# Supplementary Note: Single-Residue Substitutions in a Minibinder to a *Treponema* Putative Minor Capsid Protein

The target is a putative minor capsid protein from *Treponema*; the sequence shown may be one domain of it.

Target sequence: MSKPIPLKLLVHTVTVRRNLGIDEDRNVIWSEPETVAPVRCEPVKAEVLAGNGVQRDDKLTLFVDCTHSAFVPEKGMQVEFLGTAYTVREATPYFADTANVHHYEAALV

Starting binder, 66 residues: SPLYWVDFEEDGVPYSAEVESLEQVIEEIKRFLRENLGVDVSDERVRILSIFDINGGKLLYRNPDQ

All structures and all effects on binding described here were computed from models, and none has been tested by experiment.

## 1. Substitution Y15I

The first candidate replaced Tyr15, in the binder's second strand, with isoleucine. Y15I was disfavored by the calculation, by a plain margin, and the starting design remained the running best. Neither version was placed on the target with confidence, so no contact of Tyr15 could be compared with one of Ile15. The substitution traded an aromatic ring carrying a hydroxyl for a smaller, branched, wholly nonpolar side chain. Loss of the aromatic surface may have mattered, but without a dependable interface this stays a guess.

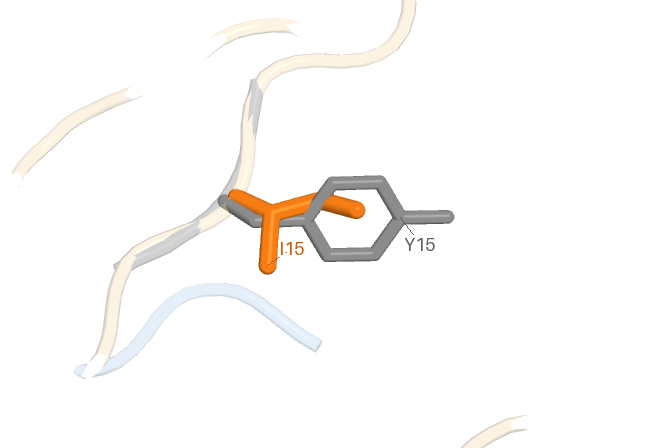
Close-up of Y15I, with the old binder laid onto the new pose, the old side chain in gray and the new one in orange; no residue of the target, which would be blue, is close enough to be drawn. These views use one predicted model apiece and draw its polar contacts as dashes; the text follows the consensus of the predictions, so the two can differ.

## 2. Substitution I54N

Here Ile54, in the loop after the binder's third strand, became asparagine. The calculation disfavored I54N plainly, and the running best was unchanged. Again there was no trustworthy placement before or after, and so no set of contacts to weigh. In chemical terms, a nonpolar side chain gave way to a polar amide of similar size. If this loop lay against a nonpolar part of the target, the amide would be the poorer partner, which is an inference from polarity alone.

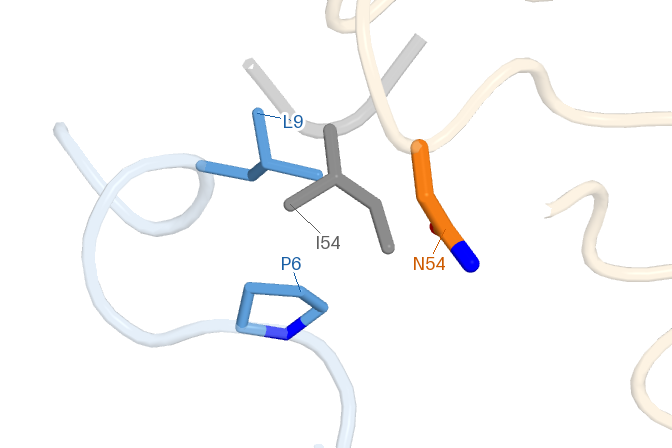
Close-up of I54N, with target residues Pro6 and Leu9 drawn.

## 3. Substitution L59P

Leu59, in the binder's fourth strand, was replaced with proline. L59P was disfavored by the calculation, once more plainly, and was not carried forward. The modeled position on the target was uncertain for both versions, so the change cannot be tied to a gained or lost contact. Proline is nonpolar like leucine, but its side chain is shorter and closed into a rigid ring. The smaller reach of that ring is one possible reason for the result.

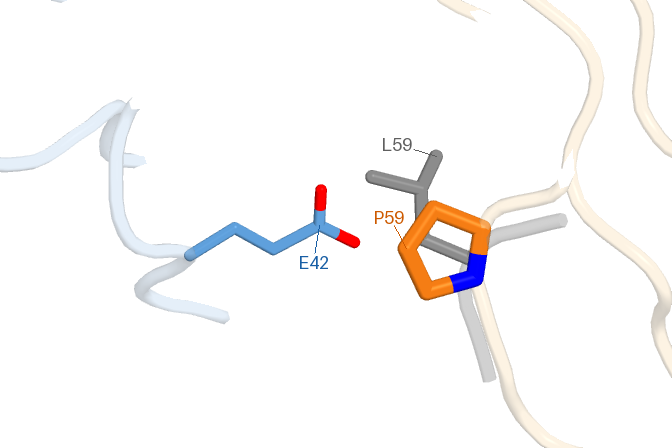
Close-up of L59P, with target residue Glu42 drawn.

## 4. Substitution N55S

The next candidate changed Asn55, a loop residue beside Ile54, to serine. This substitution too was disfavored, by a plain margin, and the running best stood. No confident interface existed on either side of the comparison. Both side chains are polar and can form hydrogen bonds, but serine is shorter and has a hydroxyl where asparagine has an amide. A shorter reach may have cost the binder a polar contact, though none could be identified at this stage.

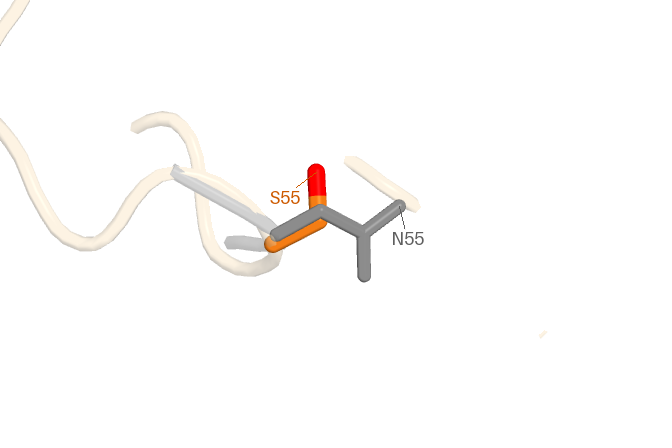
Close-up of N55S, with the old binder laid onto the new pose; no target residue is close enough to be drawn.

## 5. Substitution K58N

In this candidate Lys58, at the start of the binder's fourth strand, became asparagine. K58N was plainly disfavored by the calculation, leaving the running best as it was. The substitution removed a positive charge and shortened the side chain while keeping it polar. With no reliable pose for either version, it could not be said whether Lys58 had met the target at all, and the contacts offer no explanation.

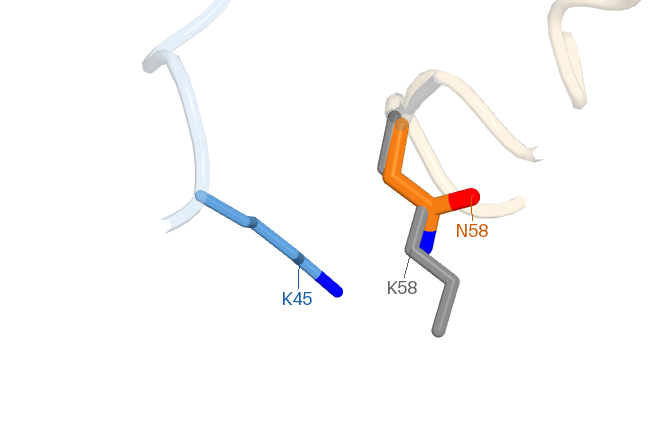
Close-up of K58N, with the old binder laid onto the new pose and target residue Lys45 drawn.

## 6. Substitution L59Y

Position 59 was varied again, this time from leucine to tyrosine. The calculation disfavored L59Y by a plain margin, and Leu59 was kept. As before, neither placement was dependable enough to yield contacts. Tyrosine is larger than leucine and adds a polar hydroxyl, whereas the proline tried earlier was smaller. Since both lost to leucine, the position may call for a side chain of leucine's size, an inference that no observed contact yet supported.

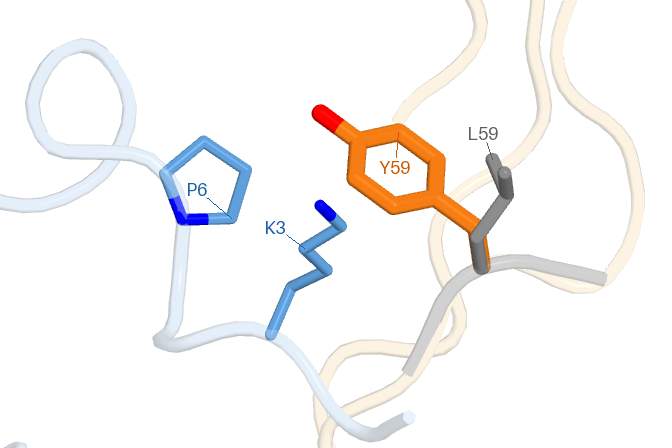
Close-up of L59Y, with the old binder laid onto the new pose and target residues Lys3 and Pro6 drawn.

## 7. Substitution D7P

Asp7, in the binder's first strand, was replaced with proline. D7P was strongly favored by the calculation and became the running best. The starting design had no confident interface, so what Asp7 did there is unknown. In the new model, Pro7 lay against the target's Tyr94. A nonpolar ring is likely to suit an aromatic neighbor better than a charged carboxylate does, which may account for part of the gain. From this point Pro7 was carried forward.

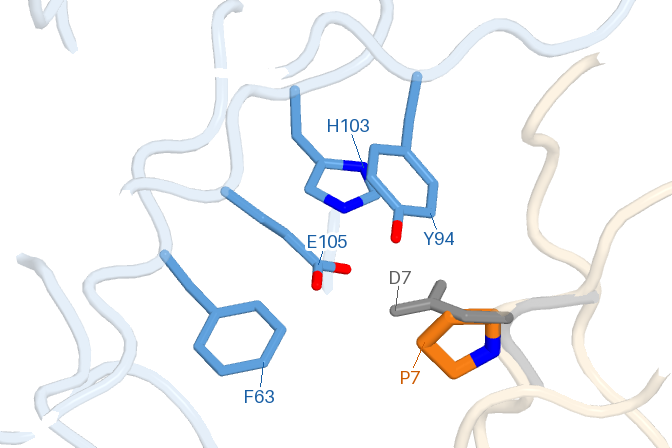
Close-up of D7P, with target residues Phe63, Tyr94, His103 and Glu105 drawn.

## 8. Substitution F52P

Tested on the running best with Pro7, this candidate changed Phe52, in the binder's third strand, to proline. F52P was strongly disfavored, and Phe52 was retained. Before the change, the phenylalanine ring rested on the target's Leu9, Arg40 and Phe63. Afterward the model no longer gave a confident placement, and those contacts could not be counted on. Proline is nonpolar but smaller, and it has no aromatic ring. It probably could not fill the space that Phe52 occupied among these three residues.

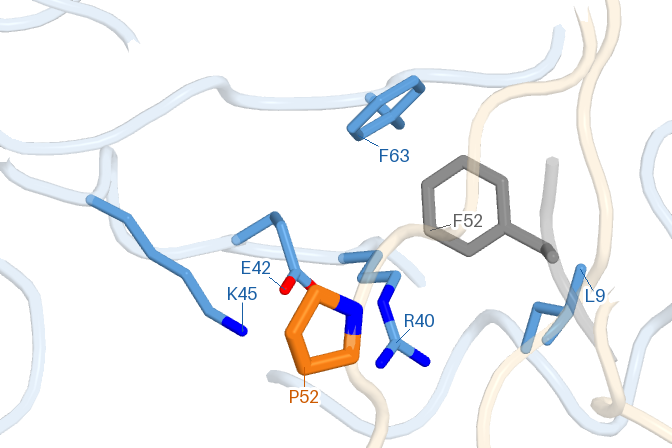
Close-up of F52P, with the variant laid onto the earlier design's pose and target residues Leu9, Arg40, Glu42, Lys45 and Phe63 drawn.

## 9. Substitution L59Y, with Pro7 present

The leucine-to-tyrosine change at position 59 was repeated, now in the binder carrying Pro7. This time the calculation disfavored L59Y strongly, and the running best did not change. Leu59 could now be seen lying against the target's Glu42, presumably along the nonpolar part of that side chain. With tyrosine in its place, confidence in the pose was lost. The greater bulk of tyrosine is a plausible cause, consistent with the earlier result at this position.

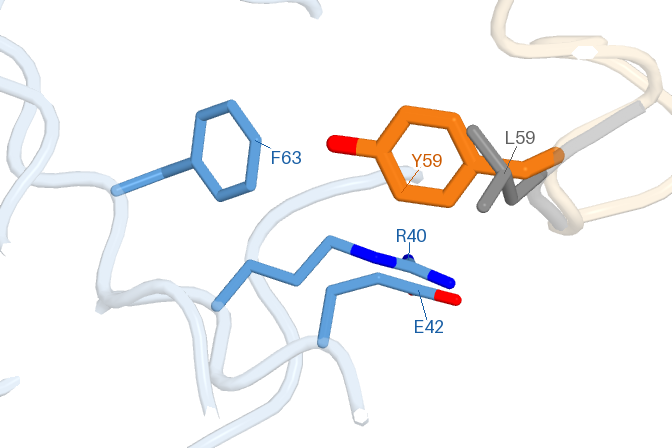
Close-up of L59Y in the Pro7 binder, with the variant laid onto the earlier design's pose and target residues Arg40, Glu42 and Phe63 drawn.

## 10. Substitution D53Y

Asp53, at the end of the binder's third strand, was changed to tyrosine. D53Y was strongly disfavored by the calculation and was set aside. Asp53 had made only a marginal contact with the target's Leu9, so little was there to lose directly. Even so, the tyrosine version had no dependable interface. The substitution exchanged a small, charged side chain for a large aromatic one, and the added bulk may have been hard to accommodate. The contacts themselves do not settle the matter.

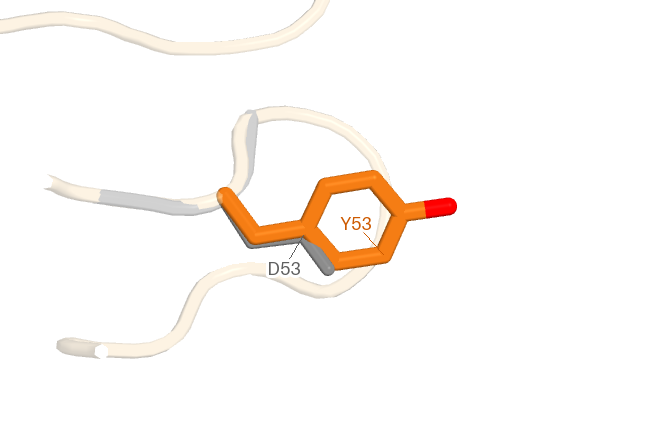
Close-up of D53Y; no target residue is close enough to be drawn.

## 11. Substitution E18Q

In this candidate Glu18, in the binder's second strand, became glutamine. E18Q was favored by the calculation, plainly rather than strongly, and replaced the running best. Glu18 had lain against the target's Lys3, a pairing of opposite charges. Gln18 kept that contact, added one with Pro6, and formed a side-chain hydrogen bond to the backbone of Pro4. The neutral amide gave up a charge attraction, but the extra contacts probably more than repaid it. Gln18 was carried forward together with Pro7.

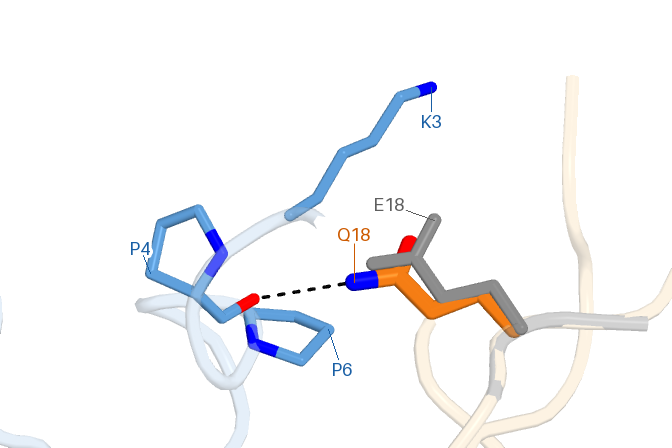
Close-up of E18Q, with target residues Lys3, Pro4 and Pro6 drawn.

## 12. Substitution R62V

Arg62, in the binder's fourth strand, was replaced with valine. The calculation strongly disfavored R62V, and the arginine stayed. Arg62 had extended along the target's Val48. Although valine might seem a natural match for another valine, the variant had no confident pose. Valine is much shorter than arginine, so it may simply not have reached across to the target. The loss of positive charge is a further difference that this single substitution cannot separate from length.

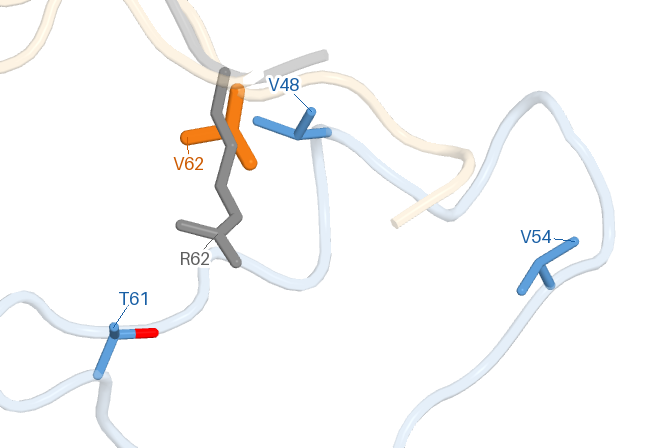
Close-up of R62V, with target residues Val48, Val54 and Thr61 drawn.

## 13. Substitution L37M

Leu37, near the end of the binder's helix, was changed to methionine. L37M was strongly disfavored by the calculation, and the running best was kept. The contacts give no reason: Leu37 touched the target's Asp97, and so did Met37. Both side chains are nonpolar and of comparable size, which makes the large effect harder still to explain. It is a reminder that a conservative exchange with an unchanged contact can still be predicted to weaken binding.

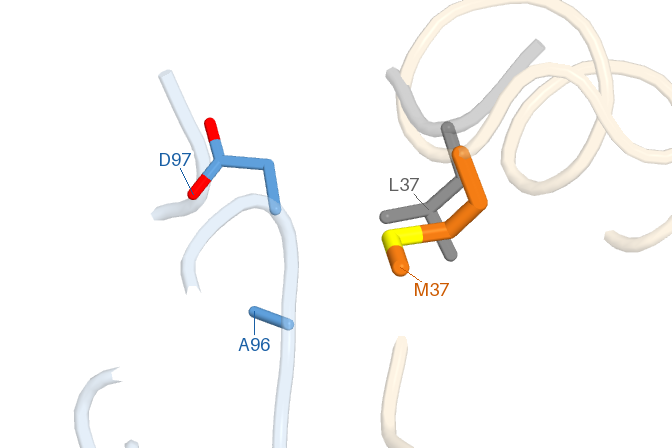
Close-up of L37M, with target residues Ala96 and Asp97 drawn.

## 14. Substitution S16H

Here Ser16, in the binder's second strand, became histidine. S16H was strongly disfavored, despite a richer list of contacts. Serine had met the target's Ser2, Phe95, His102 and His103 only lightly. Histidine formed hydrogen bonds to Ser2 and His102 and lay against Ala96 and His102. These gains evidently did not improve the predicted binding. A likely reason is size, since the larger ring had to be fitted where a small side chain had sat. Ser16 was retained.

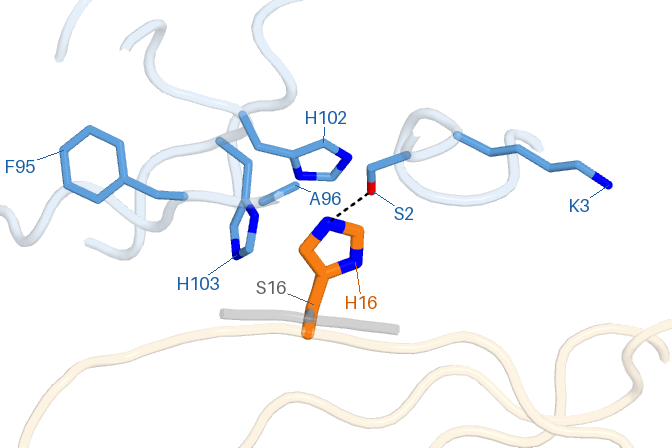
Close-up of S16H, with target residues Ser2, Lys3, Phe95, Ala96, His102 and His103 drawn.

## 15. Substitution G57Y

Gly57, at the start of the binder's fourth strand, was replaced with tyrosine. The calculation strongly disfavored G57Y, and glycine was kept. Gly57 had no side chain to offer, but its backbone formed a hydrogen bond to the target's Arg40. No confident placement remained once tyrosine was introduced. The large new side chain may have prevented the close approach that this backbone contact required.

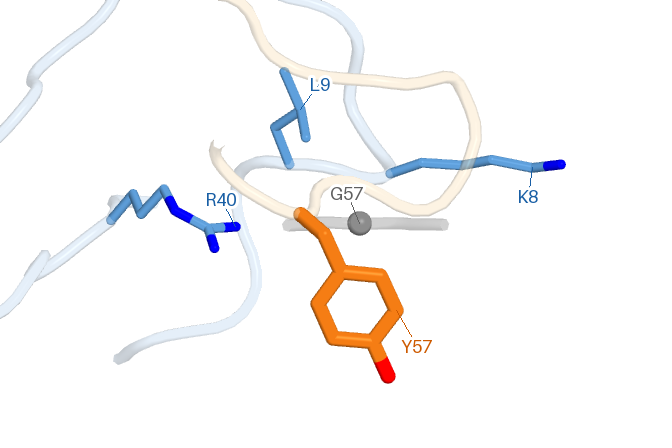
Close-up of G57Y, with the variant laid onto the earlier design's pose and target residues Lys8, Leu9 and Arg40 drawn.

## 16. Substitution W5F

Trp5, in the binder's first strand, was changed to phenylalanine. W5F was strongly favored by the calculation and became the running best, joining Pro7 and Gln18. Tryptophan had contacted the target's Ile5, Pro6, Leu9, Phe63 and His103; phenylalanine kept all of these except Pro6. Elsewhere, Pro14 came to rest on Thr92, Ser16 formed a hydrogen bond to His102, and Phe52 reached Glu42. The smaller ring may have let the rest of the binder settle more closely, at the price of one contact.

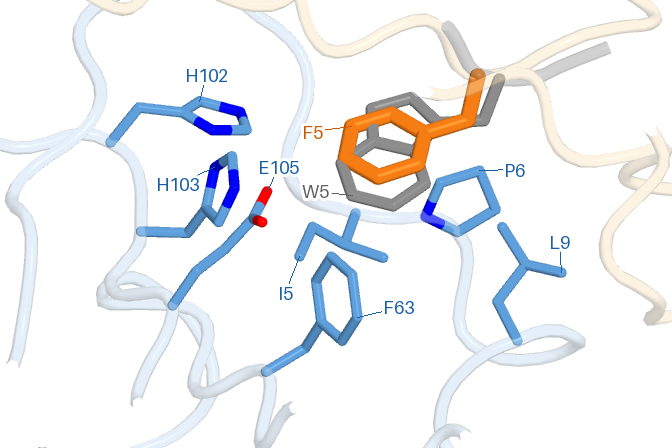
Close-up of W5F, with target residues Ile5, Pro6, Leu9, Phe63, His102, His103 and Glu105 drawn.

## 17. Substitution G57Q

Position 57 was revisited with glutamine in place of glycine. G57Q was strongly disfavored, and the running best was unchanged. The backbone hydrogen bond from Gly57 to the target's Arg40 was again the contact at stake, and again the variant had no trustworthy pose. Glutamine is polar and flexible, whereas the tyrosine tried before was aromatic. What the two share is a sizeable side chain, so bulk is the likelier problem.

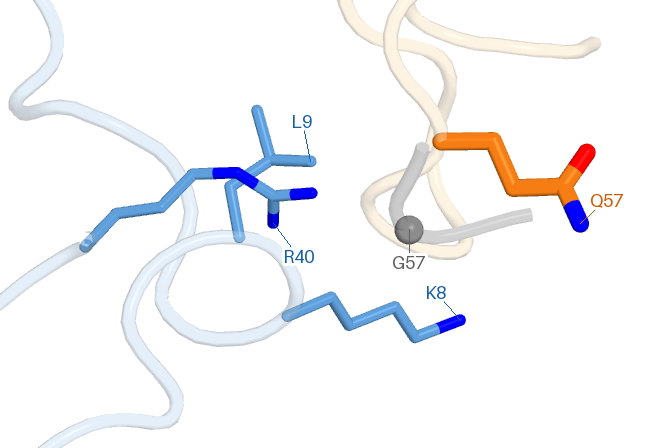
Close-up of G57Q, with the variant laid onto the earlier design's pose and target residues Lys8, Leu9 and Arg40 drawn.

## 18. Substitution F5Y

This candidate changed Phe5 to tyrosine, adding one hydroxyl to the ring. F5Y was strongly disfavored by the calculation, and Phe5 was kept. Tyr5 held on to the target's Ile5 and Leu9, regained Pro6, and formed a hydrogen bond to His103, but it no longer lay against Phe63. Farther away, Arg62 gained a hydrogen bond to Thr61 but left Val44, and Gln66 lost its backbone hydrogen bond to Arg56. The polar hydroxyl probably suited this largely nonpolar pocket poorly.

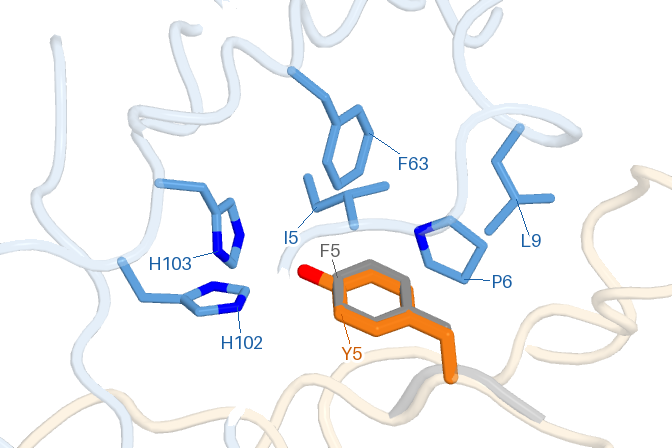
Close-up of F5Y, with target residues Ile5, Pro6, Leu9, Phe63, His102 and His103 drawn.

## The overall best design

The overall best was the candidate that introduced W5F, which carried W5F/D7P/E18Q relative to the start. It was strongly favored over the starting design, and its modeled interface was confident.

Final binder sequence: SPLYFVPFEEDGVPYSAQVESLEQVIEEIKRFLRENLGVDVSDERVRILSIFDINGGKLLYRNPDQ

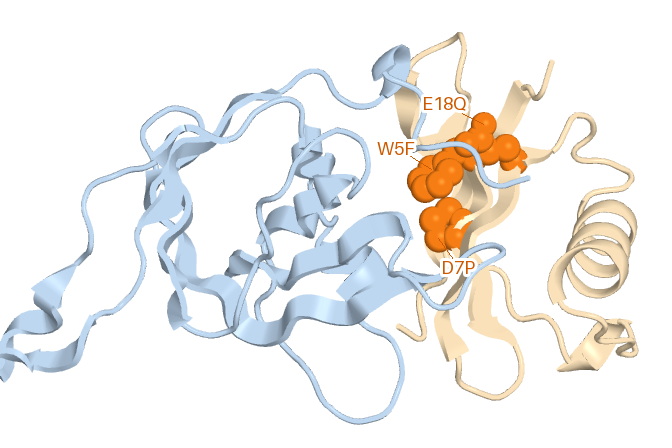
The whole final complex, with the target in pale blue, the binder in pale orange, and the side chains that differ from the start shown as orange spheres.

## What this target appears to want from a binder

The predictions favor a nonpolar, aromatic center. Phenylalanine at binder position 5 sat among the target's Ile5, Leu9, Phe63 and His103, and did better than either the larger tryptophan or the more polar tyrosine. Phe52 covered Leu9, Arg40, Glu42 and Phe63, and proline could not replace it. Beside them, a nonpolar Pro7 against Tyr94 was preferred to aspartate.

At the edges, polar groups helped where they met a definite partner. Gln18 reached the backbone of Pro4, and Arg62 lay along Val44, where a long side chain seems to be needed. Leucine was best of those tried at position 59, against Glu42, and at position 37, against Asp97, though the reason at 37 is unclear.

Backbone contacts call for restraint. Position 57 favored glycine, whose backbone bonded to Arg40, over two bulky residues. Position 16, paired through its backbone with Phe95, favored small serine over histidine. Tyrosine at position 53 is also best avoided.

Tyr15, Ile54, Asn55 and Lys58 were each preferred to the one alternative tried, but only before a confident pose existed. In the final model, Tyr15 met Phe95, Ile54 met Pro6, and Asn55 formed a hydrogen bond to Lys8, which supports keeping them; Lys58 showed no contact, so its role remains open.